Q: The target is a ribosomal-protein-alanine N-acetyltransferase from Bacillales: METERFLLRQMTLEDSPAVFEIFSDPDVTKDMGEAPFEHVAQAEDVIRFMNSLYEQNQAIRWGIIKKEDSTLVGTCGYNGWETNRGSRGEIAYDLAKKHWRQGYMSEILKKVITFGFETMGLNRIEAFTYLDAAPSIRLLQKMGFQEEGILRGYAYSQGKYLDNRCFSLLKQEWEESMK

The starting nanobody, numbered sequentially along its chain, is: EVQLQASGGGLVQAGGSLRLSCAASGRLDSSYITAWFRQAPGKEREFVTAISWSGGTPSYTDSVKGRFTISRDNAKNTVYLEMNSLKPEDTAVYYCATGLSLFTPRPSRPSEYAYWGQGTQVTVSS

Predicted complex (target, then binder):
């Protein structure tokens, strides 16, 4: 799957050094409610874990490859979806800090959102942020997501319950924005 | 790949106690979260409890608070579930599951766990 500047593909263990660079940055992991990685083996575990969930049809997580130099700059996809009582999926993404503020994730998310609505047949795409994850909140607002409220005690990280902001985008809203 | 083996189930009278074990095939570090789920006949798998390998306060479903205690032994790569004051409604197959904390922010959601053990039967007679 491609955008103008990026290739989205399944990760392999060869991507581990780049994945480690992403999640060893405390600015990246604080917006995800986690401590930064200390060892590249943790990045290998991420790749194995996400590939296992993909094989089980539980999640999709692509590596984001910059076409210009073939570097992995982030990951994106869907943490899960529900098709029995509605049709909704949870979008997820991360980007190495050195690639922030260059329009990268907005370009990538346009493609991931299109995949969700057109290929997965979703009616609703959801996203969740921690309360003070300002870069992610701003990005979701830029992409046309609407904040629906605060889910109290919704996430559990590092032995604590944490609140999340809930954002959503409906297929009809997305189709109108494309006009 | 992480392999999990759940054990310690059995038959016990109401008010009794059991201790379940969930042993992992490899060392789990602070990046992991381990949970217990249970499934009674004809019902969906339901969340019981979870513990982060980084420490902190375990998460419990309301129906087991004060009766069940989850703990971990890092040296043995094992998570335990101590079940006290057991009731007939606790009868179920109990499963342990492990996921990466970074990608398992809702511990009550089975779909967020990539690694599952075989179940162990707990039967509580009245």
């Amino acid at each position: 799957m491609e955008t103008e500047r990026f290739l989205l593909r399944q990760m392999t263990l060869e991507d581990s050094p780049a994945v480690f660079e992403i999640f060893s940055d405390p600015d990246v992991t604080k917006d995800m409610g986690e401590a930064p990685f200390e060892h590249v083996a943790q990045a290998e575990d991420v790749i194995r874990f996400m590939n296992s969930l993909y094989e089980q049809n539980q999640a999709i997580r692509w590596g984001i490859i910059k076409k210009e130099d073939s570097t992995l700059v982030g990951t994106c996809g869907y943490n899960g979806w529900e098709t029995n009582r509605g049709s909704r999926g949870e979008i997820a993404y991360d980007l190495a800090k050195k690639h922030w503020r260059q329009g990268y994730m907005s370009e990538i998310l346009k493609k991931v959102i299109t995949f969700g609505f057109e290929t997965m047949g979703l009616n609703r795409i959801e996203a969740f942020t921690y309360l003070d994850a300002a870069p992610s909140i701003r990005l979701l607002q830029k992409m046309g997501f609407q904040e629906e409220g605060i889910l109290r005690g919704y996430a559990y990280s590092q032995g604590k319950y944490l609140d999340n902001r809930c954002f959503s985008l409906l297929k009809q809203e997305w189709e109108e924005s494309m006009k | 790949e992480v392999q999990l083996q759940a054990s310690g189930g059995g038959l016990v009278q109401a008010g009794g106690s059991l201790r379940l074990s969930c042993a992992a095939s490899g060392r789990l570090d602070s990046s992991y979260i381990t949970a217990w789920f249970r499934q009674a006949p004809g019902k969906e798998r339901e969340f019981v409890t979870a513990i982060s390998w980084s420490g902190g306060t375990p998460s419990y479903t309301d129906s087991v608070k004060g009766r069940f205690t989850i703990s971990r032994d890092n040296a043995k790569n094992t998570v335990y579930l101590e079940m006290n004051s057991l009731k007939p409604e606790d009868t179920a197959v109990y499963y342990c599951a492990t996921g990466l904390s970074l990608f398992t922010p809702r511990p009550s959601r089975p779909s967020e766990y990539a690694y599952w053990g075989q179940g162990t039967q707990v039967t509580v007679s009245s």

A: Every structure and outcome here is a computed prediction, not a measurement.

Q: Step 1 makes two changes to the nanobody, T57->S in CDR2 and L100->G in CDR3. How does it fare?

A: It ranks far lower, with no reliable pose. In the parent sequence, T57 hydrogen-bonds through its backbone to target Y156 and G159, and L100 rests on target D45, V46 and F49. Serine could keep those bonds, so losing the leucine side chain is the likelier cause, though neither change is tested alone.

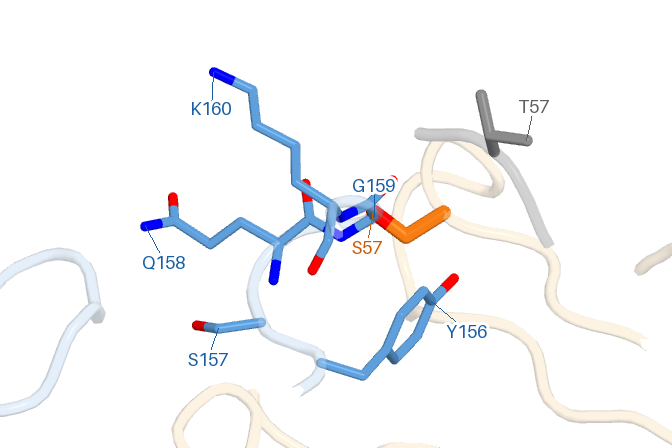
T57->S laid onto the earlier pose near target Y156 and G159, with the old side chain gray, the new one orange and target residues blue. Dashes in these pictures mark polar contacts in a single prediction; the description keeps to bonds found in a majority of the models.

Q: Step 2 pairs I51->V in CDR2 with R109->F in CDR3. What happens?

A: It ranks about level, and the parent sequence stays. The faint contact of I51 with target Y156 disappears. Position 109 trades a salt bridge with target E90 for a light touch on target Y154, which suggests that this bridge is dispensable.

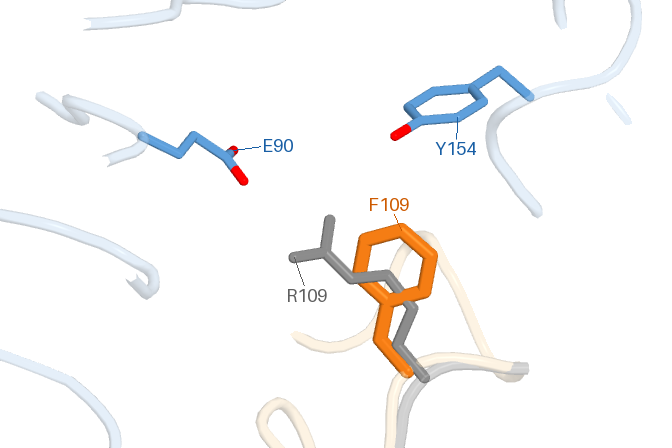
R109->F beside target E90 and Y154.

Q: What about step 3, P107->E and S111->R in CDR3?

A: The variant ranks much lower and has no dependable pose. P107 lies against target Y156, while S111 only grazes target L53 and Q58. Glutamate may spoil both the ring contact and the loop shape that proline sets, but the bulky arginine could also be responsible.

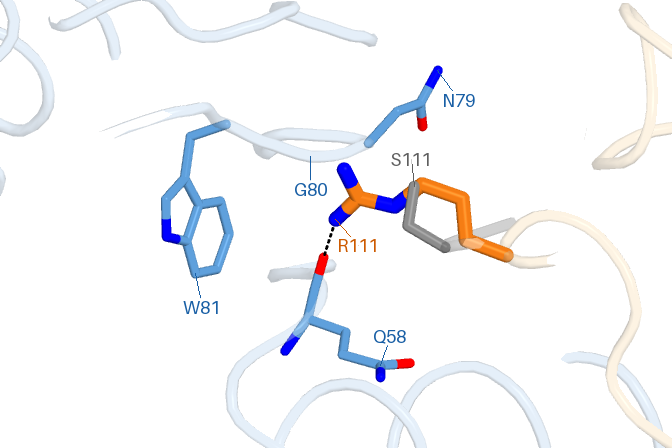
S111->R near target Q58, N79 and W81.

Q: Step 4 tries S54->A in CDR2 and E112->R in CDR3. Where does that land?

A: It ranks higher and becomes the parent sequence. A54 settles against target Q158, which serine hardly reached. E112 sat near the like-charged target E90, whereas R112 hydrogen-bonds to the backbone of target N79. Relief of that repulsion plausibly helps, although the changes come together and nanobody R106 loses its salt bridge to E90.

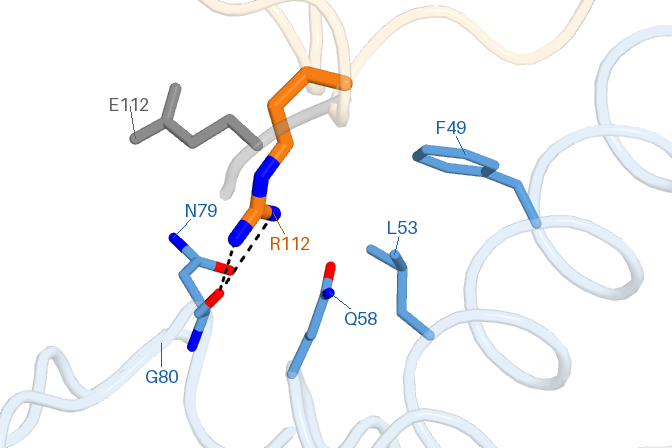
E112->R among target L53, Q58 and N79.

Q: Step 5 is Y32->W in CDR1. What is the result?

A: Tryptophan ranks higher and is carried forward. Tyrosine touched target Q42 and hydrogen-bonded to target D45; the larger ring simply lies against D45. Nanobody L100 also regains contact with target F49, and R106 its bridge to target E90, so the benefit may come from how the whole interface settles.

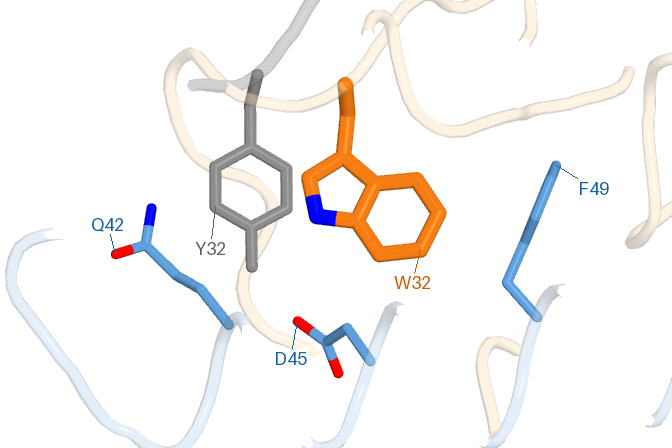
Y32->W beside target Q42, D45 and F49.

Q: And step 6, F103->E in CDR3?

A: That ranks far lower. Phenylalanine nestles among target V46, F49, M50 and R61. Glutamate forms a salt bridge with R61 but loses V46, and the bridge probably cannot repay the cost of putting a charge in so hydrophobic a site.

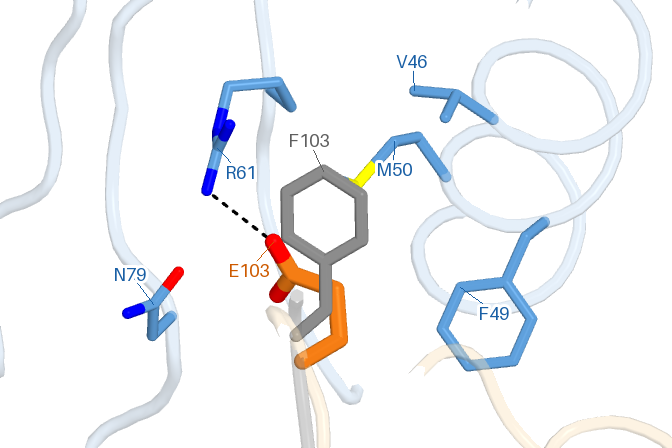
F103->E among target V46, F49, M50 and R61.

Q: Step 7 combines G99->N and A114->D in CDR3. How do they do?

A: Together they rank much lower, leaving no trustworthy pose. G99 just brushes target F49. A114 sits on target F49 and L53, with a backbone hydrogen bond to target Q56. Both changes bring larger polar groups to a hydrophobic helix face, and either could disrupt it.

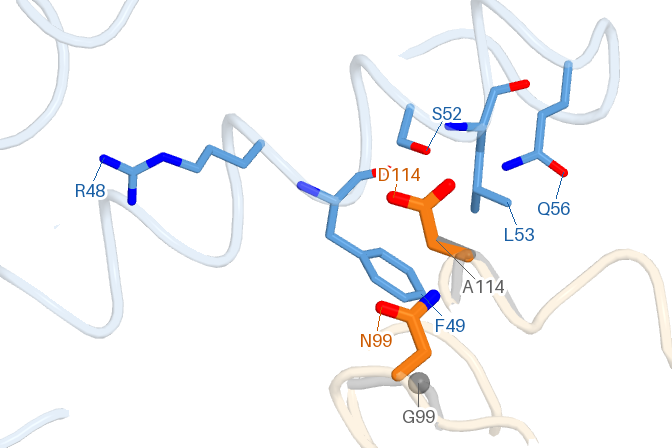
A114->D and G99->N laid onto the earlier pose near target F49, L53 and Q56.

Q: Step 8 brings A54->S in CDR2 and L102->M in CDR3. What follows?

A: The ranking is essentially unchanged, so neither is kept. Serine loosens the contact with target Q158. Methionine holds leucine's contacts with target F23, M32 and E34 and adds F37. The effects may cancel, or both may be small.

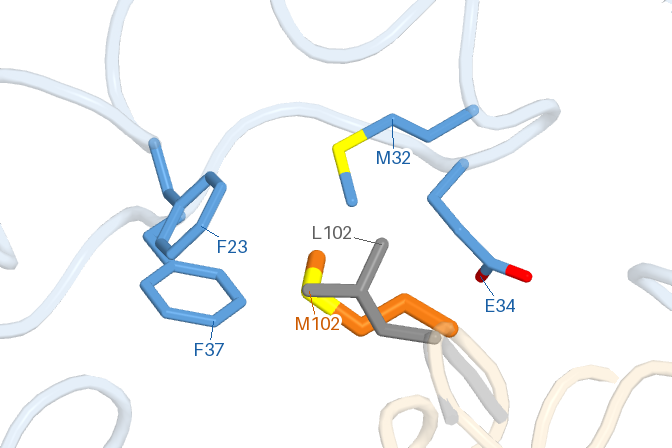
L102->M with target F23, M32, E34 and F37.

Q: How does step 9, L100->F, compare?

A: It ranks lower than the parent sequence. The ring keeps leucine's contacts with target D45, V46 and F49 and also reaches F37, so the contacts do not explain the drop. Leucine's size and shape may just fit better.

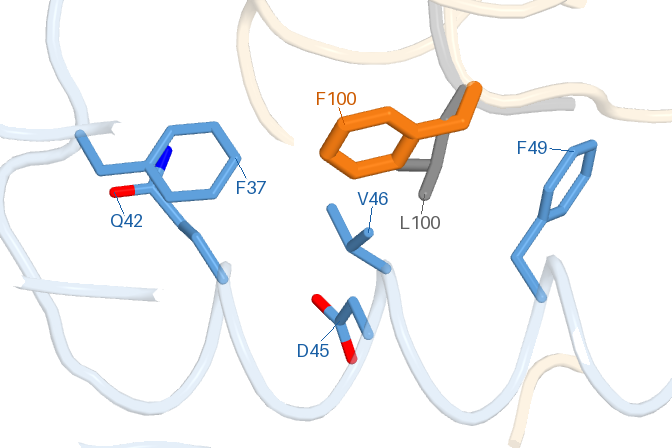
L100->F against target F37, D45, V46 and F49.

Q: Step 10 has G56->E in CDR2 and Y115->G in CDR3. What comes of it?

A: The design ranks far lower. E56 hydrogen-bonds to the backbone of target G159, which glycine only skimmed, but nanobody T57 loses its backbone bonds to target Y156 and G159. Removing the Y115 ring takes away a contact with target F49, and nanobody F103 slips off F49 too. Either disturbance could account for the fall.

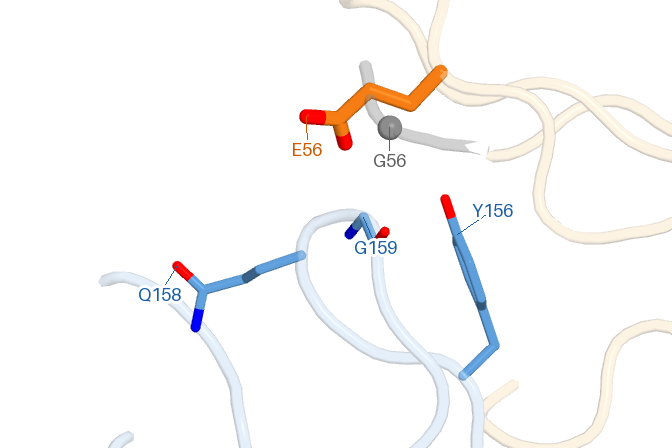
G56->E near target Y156, Q158 and G159.

Q: What of step 11, L102->R with F103->D?

A: This pair ranks far lower, and no convincing pose emerges. Leucine covered target F23, M32 and E34, and phenylalanine covered target V46, F49, M50 and R61. Burying charges there is probably too costly despite the opposite charges nearby, as step 6 suggests for position 103.

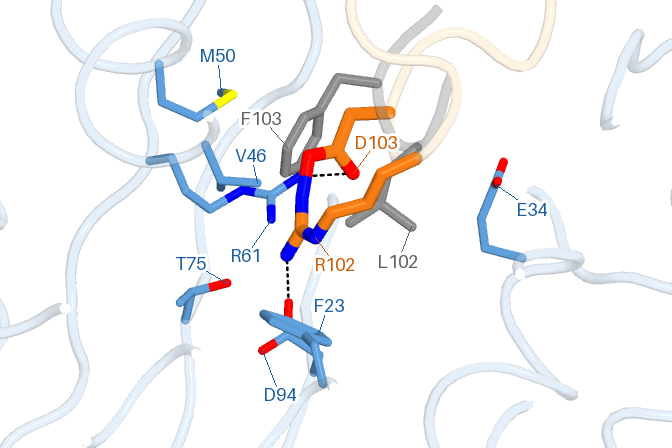
L102->R and F103->D near target F23, E34, V46, M50 and R61.

Q: Step 12 is S31->T in CDR1. How does it rank?

A: Higher, and it joins the parent sequence. Serine hydrogen-bonded to target Q42, whereas threonine fits against both Q42 and target F37. Its extra methyl group likely supplies nonpolar contact worth more than that bond.

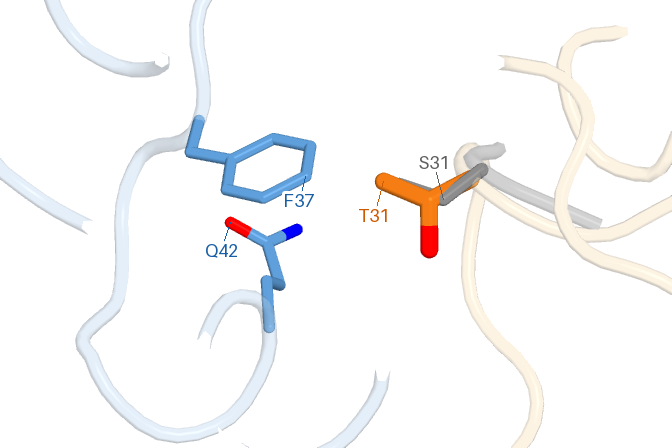
S31->T beside target F37 and Q42.

Q: Step 13 couples L102->M with R112->Q. What is the outcome?

A: The combination ranks higher, and both changes are kept. Methionine again adds target F37 to F23, M32 and E34. R112, which in the parent sequence touches target N79 and bridges to target E90, gives way to a glutamine that only grazes target F49 and L53. Neither change is isolated, but position 112 apparently needs no positive charge.

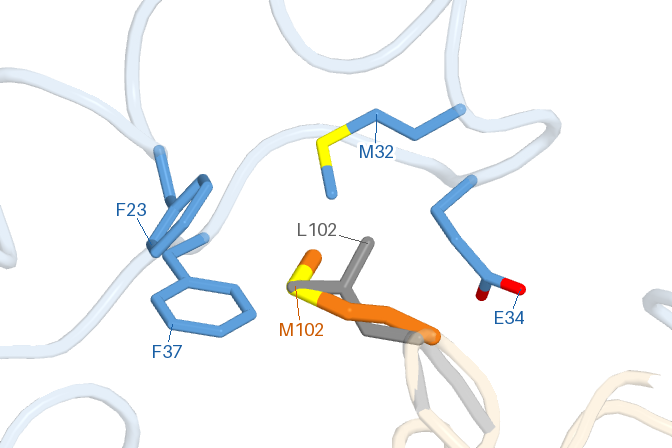
L102->M against target F23, M32, E34 and F37.

Q: In step 14, CDR3 takes T104->H. What does that do?

A: It ranks much lower. Threonine lightly touches target F49 and Y156, and histidine lightly touches target N79 instead. Other nanobody residues even gain contacts, so the contacts offer no clear explanation. The ring may be awkward to accommodate in this stretch of loop.

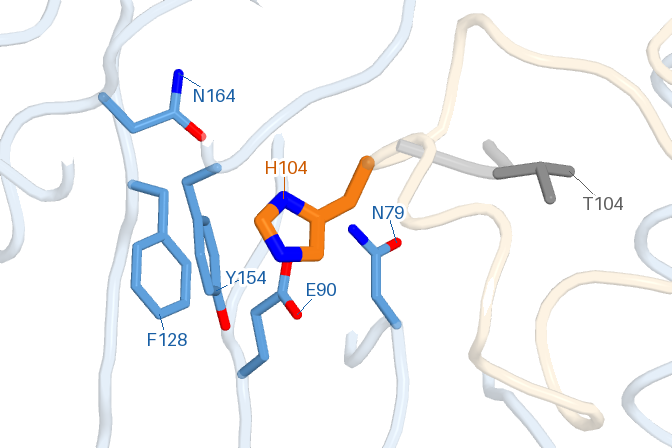
T104->H near target N79, E90 and Y154, with the old binder laid onto the new pose.

Q: Step 15 introduces G99->P and Y113->W in CDR3. Where do they stand?

A: They rank far lower, without a credible pose. The original residues make only slight contact, G99 with target F49 and Y113 with target L53. Proline could distort the base of the loop, though tryptophan's bulk may contribute.

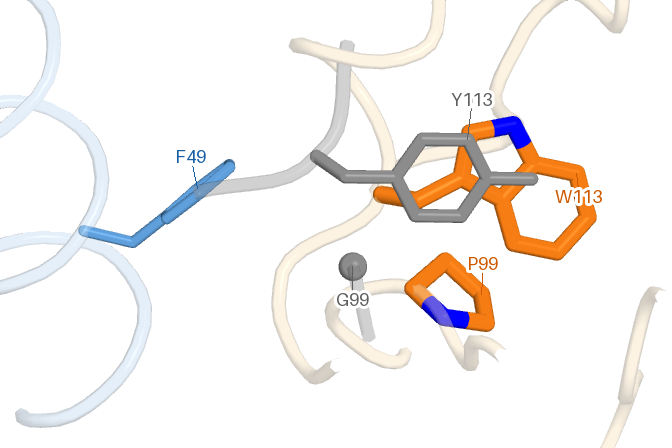
Y113->W and G99->P near target F49.

Q: And G99->D alone, in step 16?

A: It also ranks far lower and lacks a reliable pose. Asparagine, proline and aspartate all accompany that result, and here the position is isolated. Glycine may be needed because there is little room beside target F49, or because the loop depends on its backbone freedom.

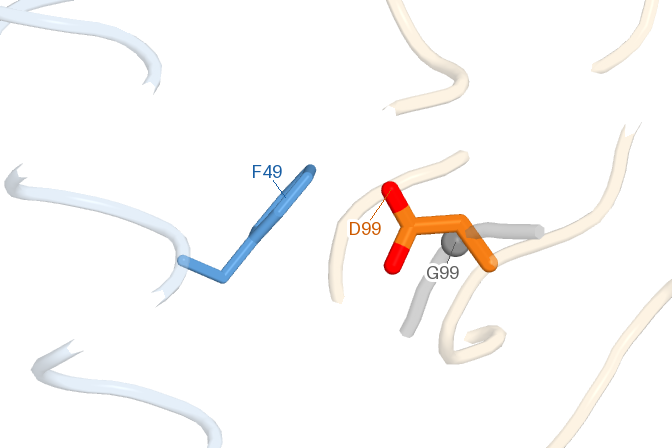
G99->D next to target F49.

Q: Step 17 tries S101->T and F103->L in CDR3. How does that go?

A: The variant ranks lower. T101 preserves serine's hydrogen bond to target E34. L103 keeps target F49 and M50 but no longer reaches V46. A less well filled hydrophobic site is a plausible cause, although the threonine could share in it.

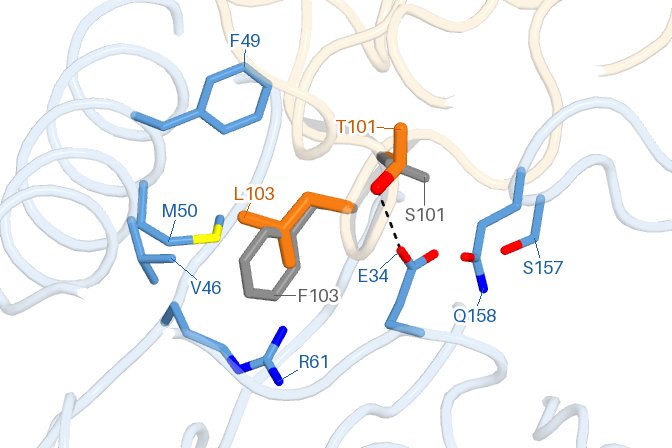
F103->L and S101->T with target E34, V46, F49 and M50.

Q: What does M102->I do in step 18?

A: It ranks about the same, and methionine stays. Isoleucine retains target F23, M32 and E34 but misses F37, suggesting that this extra contact matters little.

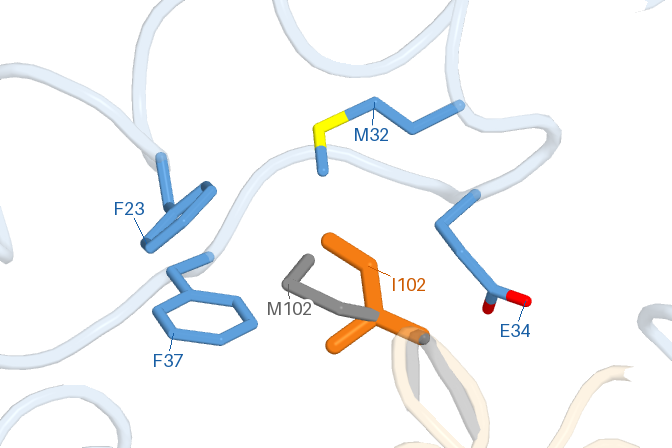
M102->I near target F23, M32, E34 and F37.

Q: Which design is best overall?

A: The one from step 13, which ranks far higher than the start and has a confidently predicted interface. It carries S31->T, Y32->W, S54->A, L102->M and E112->Q: EVQLQASGGGLVQAGGSLRLSCAASGRLDSTWITAWFRQAPGKEREFVTAISWAGGTPSYTDSVKGRFTISRDNAKNTVYLEMNSLKPEDTAVYYCATGLSMFTPRPSRPSQYAYWGQGTQVTVSS

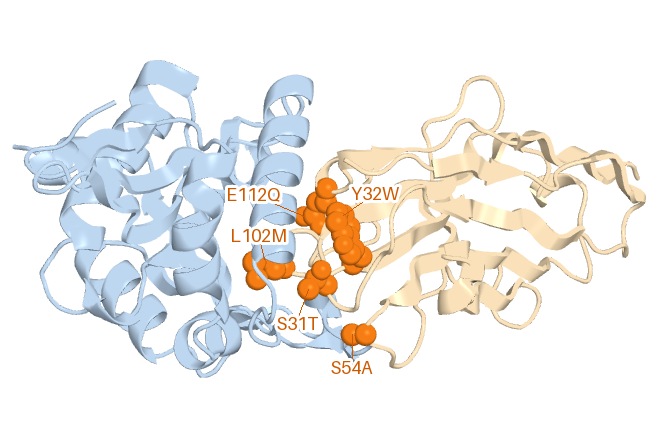
The final complex, with the target pale blue, the nanobody pale orange and side chains that differ from the start as orange spheres.

Q: What does this target want from a binder?

A: The predictions favor a hydrophobic CDR3 against target V46, F49, M50 and L53, with leucine at nanobody position 100 and phenylalanine at 103, supported by A114 and Y115. Position 102 accepts methionine, leucine or isoleucine against target F23 and M32. In CDR1, the favored residues are T31 against target F37 and Q42, and W32 against target D45.

The best model also keeps backbone bonds from nanobody T57 and P105 to target Y156, a hydrogen bond from S101 to target E34, and a salt bridge from R106 to target E90, though none is tested alone. Neutral glutamine suits position 112, where the original glutamate sat near E90.

The predictions argue against replacing G99, putting a ring at 100 or histidine at 104, and bringing charge into the hydrophobic site at 103, even when it gains a salt bridge.